Interviewer: The target is a bacterial HicB family protein: MTTMLEYKGYLGSVDFSDEDEVFHGRLEFIRDLVTYEGTDARSLKQAFHEAVDDYLALCAEQGRTPDEPLKGSFNVRPGPDLHRRAMLFARRRGLNLNTVVSDALREYLDQKDRVAH

The starting nanobody, numbered sequentially along its chain, is: QVQLQESGGGLEQPGGSLRLSCATSGVTVSSNNVGWYRQAPGKQRELVATFLKPGPIEYADFVEGRFTISRDNAKNTVYLQMNGLRPEDTAVYYCHAYIKRPGSTGYDHYWGQGTQVTVSS

Co-folded model of the target and the binder:
Amino acid sequence: MTTMLEYKGYLGSVDFSDEDEVFHGRLEFIRDLVTYEGTDARSLKQAFHEAVDDYLALCAEQGRTPDEPLKGSFNVRPGPDLHRRAMLFARRRGLNLNTVVSDALREYLDQKDRVAH
Amino acid sequence: QVQLQESGGGLEQPGGSLRLSCATSGVTVSSNNVGWYRQAPGKQRELVATFLKPGPIEYADFVEGRFTISRDNAKNTVYLQMNGLRPEDTAVYYCHAYIKRPGSTGYDHYWGQGTQVTVSS
């Protein structure tokens, strides 16, 4: 299990650098590079919080919309056969494609989580 | 004073190669986060590849092994070797330094003027 920090909806990695003798990380799943470091768990977590706040302040200062990691929308390319089957399935049941995909992902992940128990 | 000067951009065909250089002063490339971003017309600037201190070299997913970042510490210069160029790589490429402020947890961003890379379709 990969440990990630979370603050204001942002996710941050946690690693150790033997060469620099410091804990460090970066914000994940965004296009910008935002890093932080600390000498222990407390200072790393504080630096992570400050890095998120600084990123948001910089975006506001520049008039940019901050990236939102894992915002509930993503692209998939399931190929033409699976795409067709999903569309026909949705149509037969009066569902839209997003609902079919969301239900399928939920069922798959829920089943895998039960097996991991 | 931090200065970043890019060179090496140009026009290339799909599948071709270019090598970008970033000459730096006022920052030591071996001790700081120095790397490359790009910005295509109408899009937001995005990380391409960077050295981290601390941390490993980072590449954006879209690089897919085609680009390699390197540096020459004696010349204080960072390079981006770009192979397998595609039309979607067309953008202005910026050298970027991301430097921790002394006595702070915050960082400052420094940008070069950019070098144009154009890959014909």
């Amino acid at each position: 299990m990969t440990t990630m920090l979370e603050y204001k909806g942002y996710l941050g990695s946690v690693d150790f650098s033997d060469e620099d003798e410091v804990f460090h990380g970066r914000l994940e799943f965004i296009r910008d590079l935002v890093t932080y470091e600390g000498t222990d768990a407390r200072s790393l977590k504080q630096a992570f919080h400050e890095a998120v706040d600084d990123y948001l302040a910089l975006c506001a200062e520049q008039g940019r919309t901050p990236d939102e990691p894992l915002k509930g929308s993503f692209n998939v390319r399931p190929g033409p056969d699976l795409h067709r089957r999903a569309m026909l399935f949705a149509r037969r049941r009066g569902l839209n494609l997003n609902t079919v995909v969301s239900d399928a992902l939920r069922e798959y992940l829920d089943q895998k989580d039960r097996v991991a128990h | 004073q931090v200065q970043l000067q890019e060179s090496g951009g140009g026009l290339e065909q799909p599948g071709g190669s270019l090598r970008l250089s970033c000459a730096t002063s006022g920052v030591t490339v071996s001790s700081n986060n120095v790397g490359w971003y790009r910005q295509a017309p109408g899009k937001q600037r995005e990380l391409v590849a960077t050295f981290l201190k601390p941390g490993p070299i980072e590449y954006a997913d879209f690089v897919e092994g085609r680009f390699t970042i390197s540096r020459d510490n004696a010349k204080n210069t960072v390079y981006l070797q770009m192979n397998g160029l595609r039309p979607e790589d067309t953008a202005v490429y910026y050298c970027h330094a991301y430097i921790k402020r002394p006595g702070s947890t915050g960082y400052d961003h420094y940008w070069g003027q950019g070098t144009q890379v154009t890959v014909s379709s």

Designer: All structures and outcomes here come from computational prediction rather than measurement.

Interviewer: What does Leu52→Phe, in the binder's CDR2, do?

Designer: It comes out far behind in the prediction. Leu52 rests against the target's Leu33, and with phenylalanine the binder cannot be placed reliably. The ring may be too bulky for that spot.

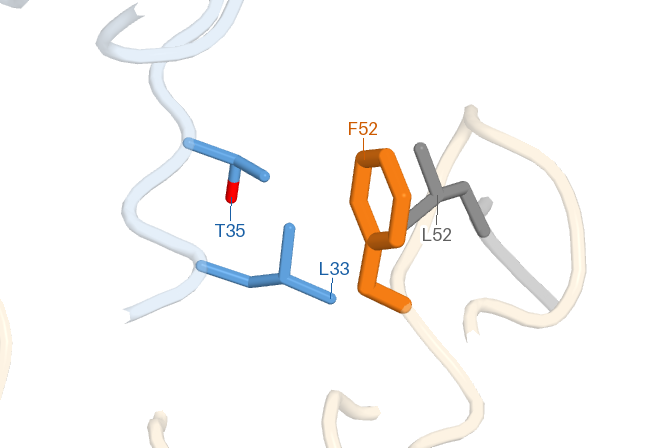
Leu52→Phe, with the old side chain gray, the new one orange, and target Leu33 and Thr35 blue. The close-ups each come from a single predicted structure, whose polar contacts are dashed; some don't hold up in repeat predictions, and the text doesn't count them.

Interviewer: And Ser30→Arg/Tyr98→Phe, in CDR1 and CDR3?

Designer: That mutant falls behind. Ser30 has no lasting target contact, but Tyr98 lies along target Leu33, Val34 and Thr35, hydrogen-bonding to the Thr35 backbone. Losing its hydroxyl could be the cost, though the mutant's placement is uncertain and Arg30 may contribute.

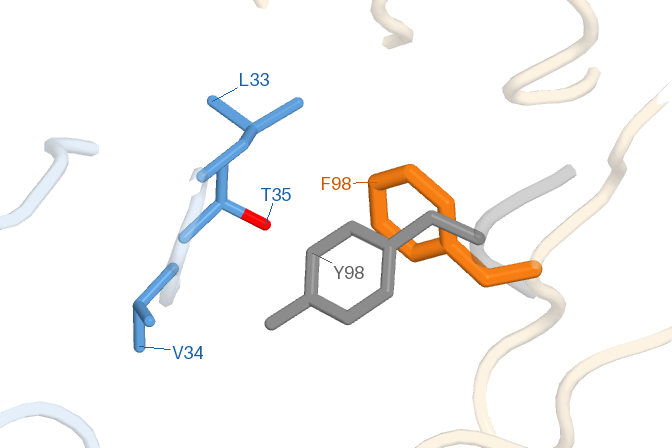
Tyr98→Phe beside target Leu33, Val34 and Thr35.

Interviewer: What about Tyr98→Glu alone?

Designer: It also comes out behind, with no dependable binding geometry. Glutamate removes the ring and brings a charge to a partly hydrophobic stretch, probably a poor match.

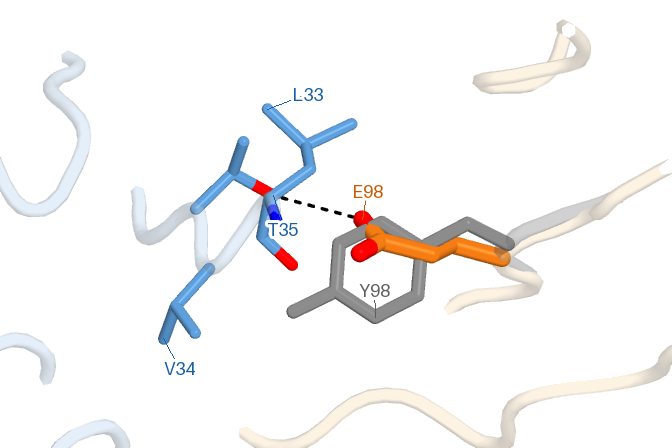
Tyr98→Glu with target Leu33, Val34 and Thr35.

Interviewer: How does Tyr98→Phe/Lys100→Arg fare?

Designer: It trails the parent sequence, still the starting design. Lys100 in CDR3 only grazes target Glu37, and the mutant's contacts are unresolved. Both Phe98 mutants lose ground, which suggests the hydroxyl matters, although neither isolates it.

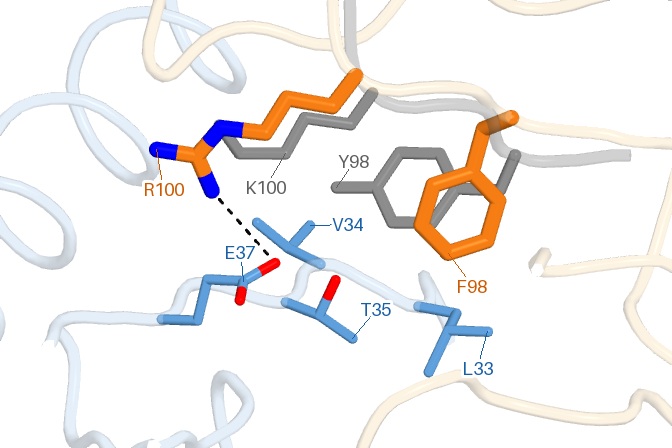
Tyr98→Phe/Lys100→Arg near target Leu33, Val34, Thr35 and Glu37.

Interviewer: Back in CDR2, what of Lys53→Arg/Pro54→Phe?

Designer: It comes out about level, so the parent sequence stays. Position 53 trades salt bridges with target Glu19 and Asp20 for one with Glu37. Phe54 keeps proline's contacts with target Asp20, Val22 and His24, adding Ser17 and Glu37. However, framework residues Gln44 and Leu47 let go of target Arg31, so gains and losses may cancel.

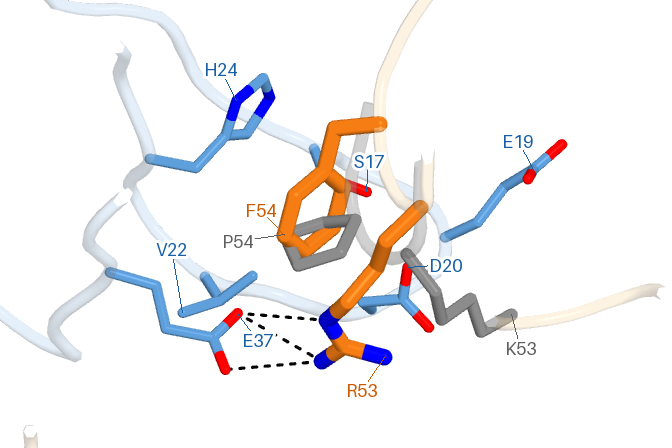
Lys53→Arg/Pro54→Phe among target Ser17, Glu19, Asp20, Val22, His24 and Glu37.

Interviewer: And Leu52→Phe/Arg101→Ala?

Designer: The prediction puts it far behind, without a trustworthy placement. Arg101 in CDR3 has no stable partner here, so disturbed packing between position 52 and target Leu33 is the likelier cause, given how Phe52 fares alone.

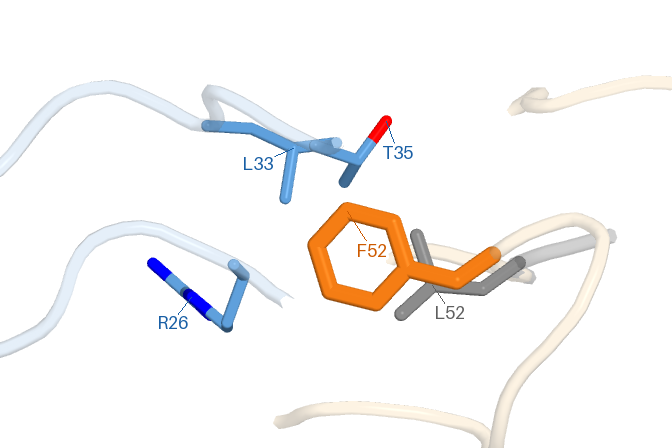
Leu52→Phe, overlaid on the parent's pose, with target Arg26, Leu33 and Thr35.

Interviewer: What happens with Glu58→Tyr/Tyr107→Phe?

Designer: This comes out ahead and becomes the parent sequence. In CDR2, Tyr58 still lies against target Arg26, without glutamate's salt bridge. In CDR3, Phe107 gives up a hydrogen bond to target Glu37 and just brushes Thr35. Framework Leu47 gains contact with target Leu33. Aromatic rings often pair well with arginine, but these contacts don't clearly explain the gain.

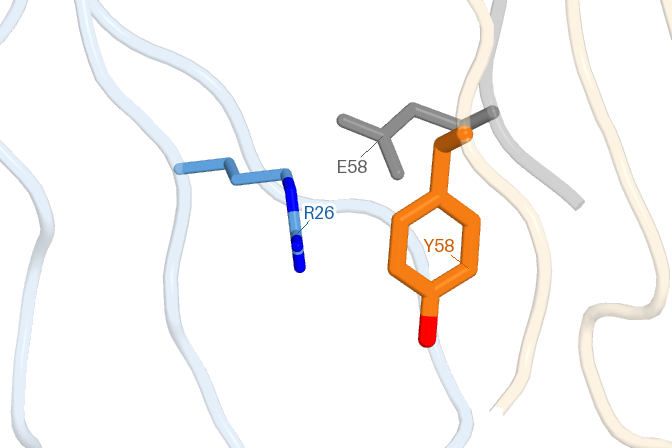
Glu58→Tyr beside target Arg26.

Interviewer: And Lys100→Arg/His109→Tyr, both in CDR3?

Designer: The pair moves ahead, and both carry forward. Arg100 hydrogen-bonds to target Thr35 and its backbone, where lysine only skimmed Glu37. His109 hardly reached target Leu33 and Leu58, whereas Tyr109 presses against both and Asp32, and bonds to the Leu33 backbone. Some framework contacts are lost, but the longer side chains plausibly compensate. Either substitution could be responsible.

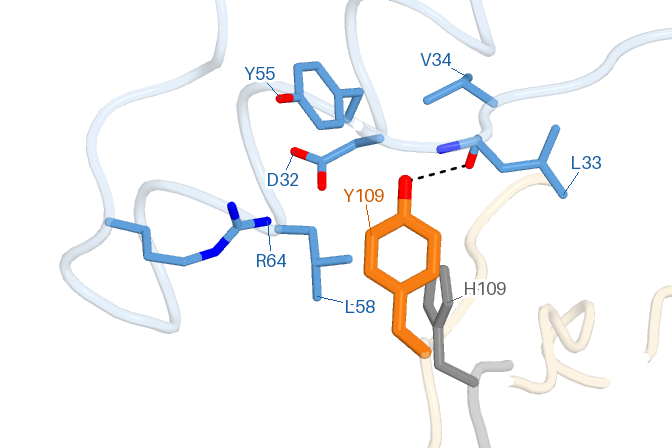
His109→Tyr with target residues including Asp32, Leu33 and Leu58.

Interviewer: What does Pro54→Gln/Gly106→Asn do?

Designer: It lands far behind, and the binder docks differently. Position 54 leaves the target patch around Val22 and His24 for Glu50 and Asp54. In CDR3, Gly106's backbone bond to target Asp54 disappears, and Asn106 finds no regular partner. Proline and glycine may each support a loop shape the earlier arrangement needs.

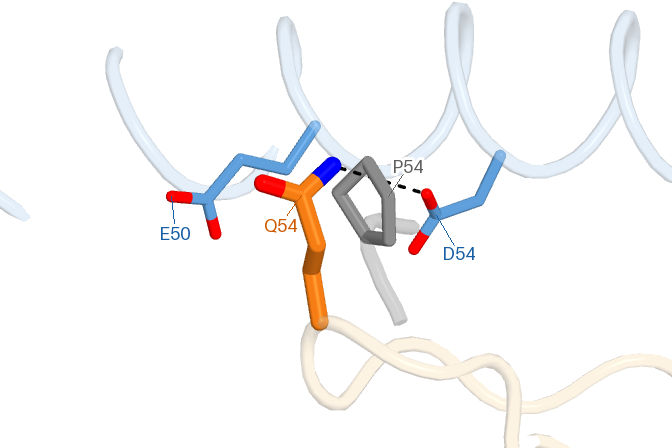
Pro54→Gln near target Glu50 and Asp54, with the old binder overlaid on the new pose.

Interviewer: How about Gly55→Ala/Pro56→Leu in CDR2?

Designer: That comes out far behind, with no clear docking arrangement. Both original residues sit at the fringe of the interface near target His24, so their contacts explain little. A distorted turn is one possibility.

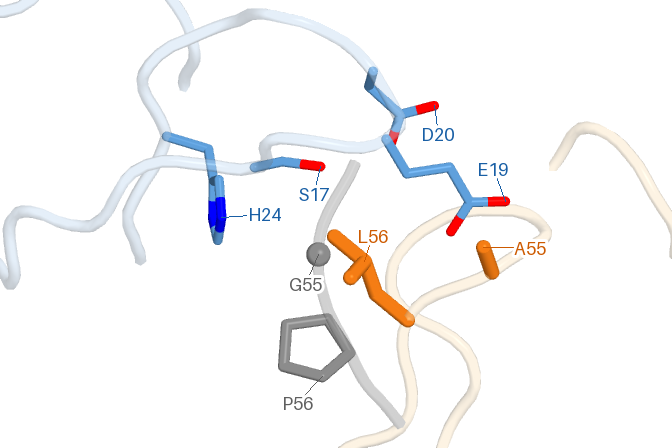
Gly55→Ala/Pro56→Leu, overlaid on the parent's pose, near target Ser17, Glu19, Asp20 and His24.

Interviewer: And Thr105→Gly/Tyr109→Phe in CDR3?

Designer: The mutant drops far behind. Thr105 touches target Glu50 and hydrogen-bonds to Asp54, while glycine scarcely reaches Asp54. Phe109 keeps the packing but loses the bond to target Leu33's backbone, and Arg100's bonds to target Thr35 go too. The lost hydrogen bonds probably matter, though the blame cannot be divided.

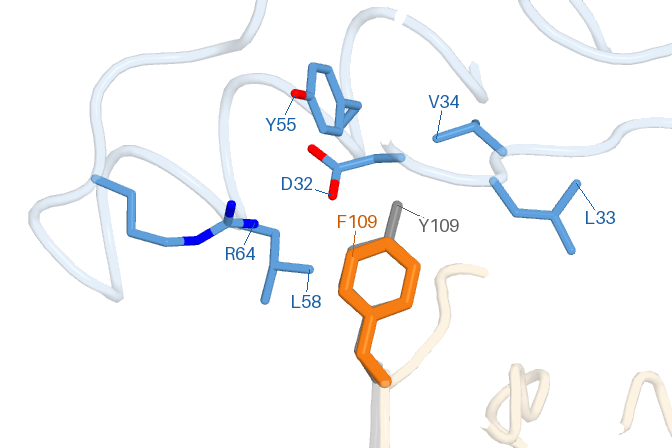
Tyr109→Phe with target residues including Asp32, Leu33 and Leu58.

Interviewer: What about Lys53→Tyr/Gly55→His?

Designer: It too ends far behind, and its position on the target is uncertain. By now Lys53 only skims target Glu37, and Gly55 makes little contact. Both mutants replacing Gly55 fare badly, hinting that the turn needs glycine, but each carries another substitution.

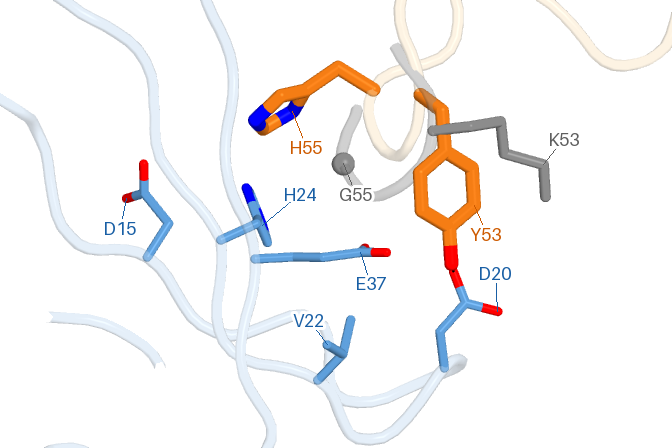
Lys53→Tyr/Gly55→His near target Asp15, Asp20, Val22, His24 and Glu37.

Interviewer: And Phe107→Ile by itself?

Designer: Isoleucine comes out far behind. In this parent sequence, Phe107 nestles among target Val34, Asp54, Tyr55 and Leu58. Ile107 retains only Asp54 and Tyr55, and Arg101 loses a salt bridge to target Glu61. Being hydrophobic seems insufficient without the ring's reach.

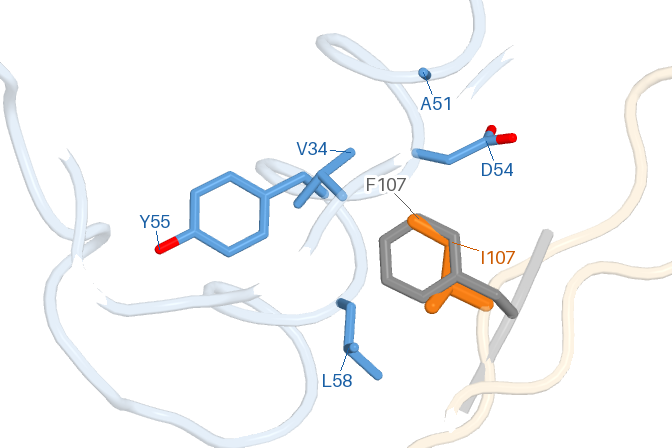
Phe107→Ile among target Val34, Ala51, Asp54, Tyr55 and Leu58.

Interviewer: How does Thr105→Arg do?

Designer: It comes out ahead and joins the parent sequence. Where threonine hydrogen-bonded to target Asp54, arginine forms a salt bridge. It also lies against Glu50 and Asp54 and bonds to the Glu50 backbone. A long, positive side chain appears to suit this acidic helix face.

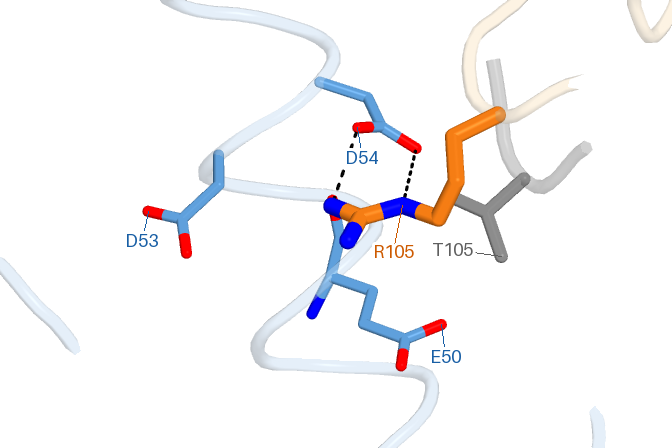
Thr105→Arg beside target Glu50, Asp53 and Asp54.

Interviewer: What of Tyr98→Val/Arg105→His?

Designer: That falls far behind, with no reliable placement. Valine lacks tyrosine's reach and its means of bonding to target Thr35, while mostly neutral histidine is unlikely to preserve the Asp54 salt bridge. Either loss could account for it.

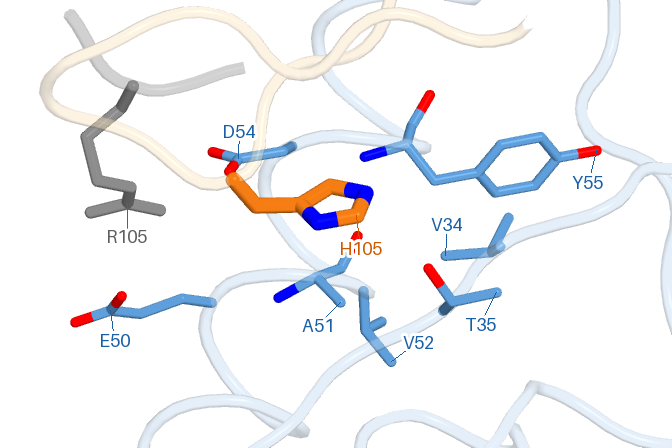
Arg105→His, overlaid on the parent's pose, with target residues including Glu50 and Asp54.

Interviewer: And Tyr98→Arg/Gly106→Leu?

Designer: The prediction again leaves it far behind, and its contacts are unclear. Arginine may not reproduce tyrosine's fit along target Leu33 to Thr35, and leucine could crowd the binder backbone where it bonds to target Asp54.

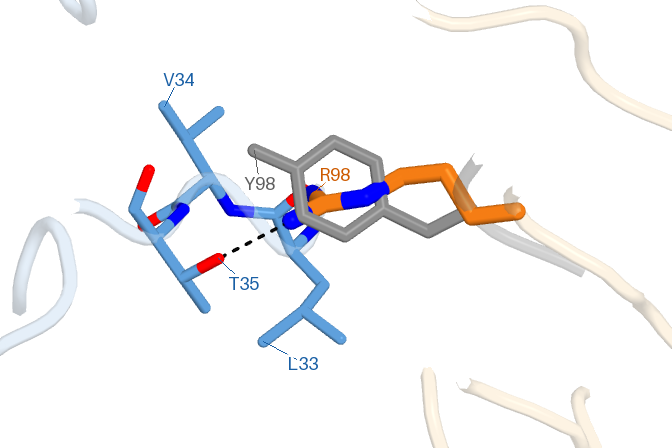
Tyr98→Arg beside target Leu33, Val34 and Thr35.

Interviewer: What happens with Tyr58→Trp/Tyr109→Ser?

Designer: It comes out behind. Trp58 still meets target Arg26, but Ser109 loses tyrosine's hold on target Asp32, Leu33 and Leu58. The binder shifts, and Tyr98 no longer bonds to target Thr35's backbone. The small serine is the likelier cause, though it is not isolated.

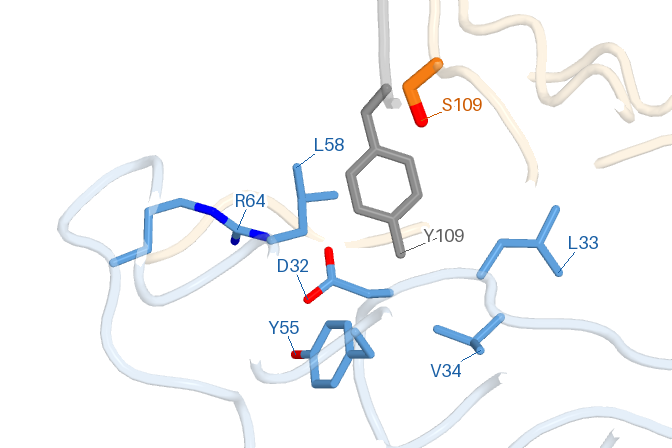
Tyr109→Ser with target residues including Asp32, Leu33 and Leu58.

Interviewer: And Tyr58→Glu/Arg105→Thr?

Designer: Restoring these starting residues puts the mutant behind. Glu58 regains its salt bridge with target Arg26, while Thr105 offers just a hydrogen bond to target Asp54 in place of arginine's broader grip. That fits arginine's earlier advantage but leaves position 58's role unsettled.

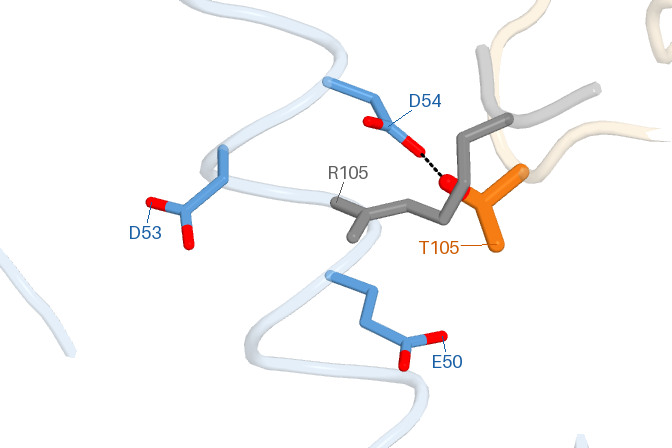
Arg105→Thr beside target Glu50, Asp53 and Asp54.

Interviewer: Which design is best overall?

Designer: The one carrying Glu58→Tyr/Lys100→Arg/Thr105→Arg/Tyr107→Phe/His109→Tyr. It comes out far ahead of the start, with a confidently predicted interface: QVQLQESGGGLEQPGGSLRLSCATSGVTVSSNNVGWYRQAPGKQRELVATFLKPGPIYYADFVEGRFTISRDNAKNTVYLQMNGLRPEDTAVYYCHAYIRRPGSRGFDYYWGQGTQVTVSS

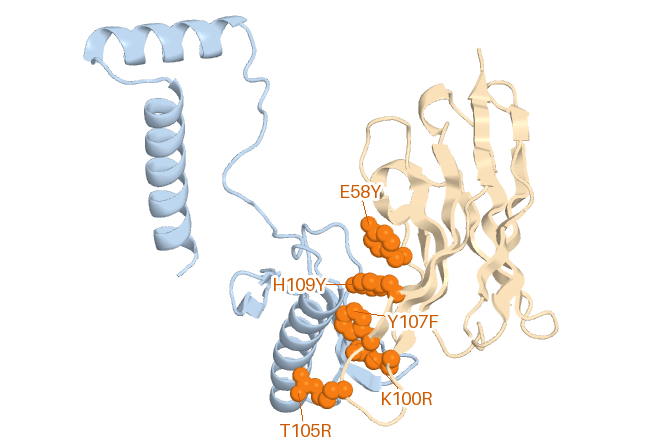
The final complex, with the target pale blue, the binder pale orange and the substituted side chains as orange spheres.

Interviewer: So what does this target want from a binder?

Designer: The predictions favor a CDR3 that grips two neighboring surfaces. Along target Asp32 to Thr35, they favor tyrosines at 98 and 109, combining packing with hydrogen bonds to the target backbone, supported by Arg100. On the acidic helix, they favor arginine at 105, glycine at 106 and a phenylalanine ring at 107, with Arg101 pairing with target Glu61.

In CDR2, Leu52 covers target Leu33, Pro54 meets the His24 patch and Tyr58 rests on Arg26. Framework Tyr37 and Gln44 hold the target's Arg31 loop.

The predictions argue against phenylalanine at 52, isoleucine at 107 and replacing Tyr98. Less certainly, since those substitutions come in pairs, they also disfavor removing Tyr109's hydroxyl or ring and putting side chains on Gly55 or Gly106.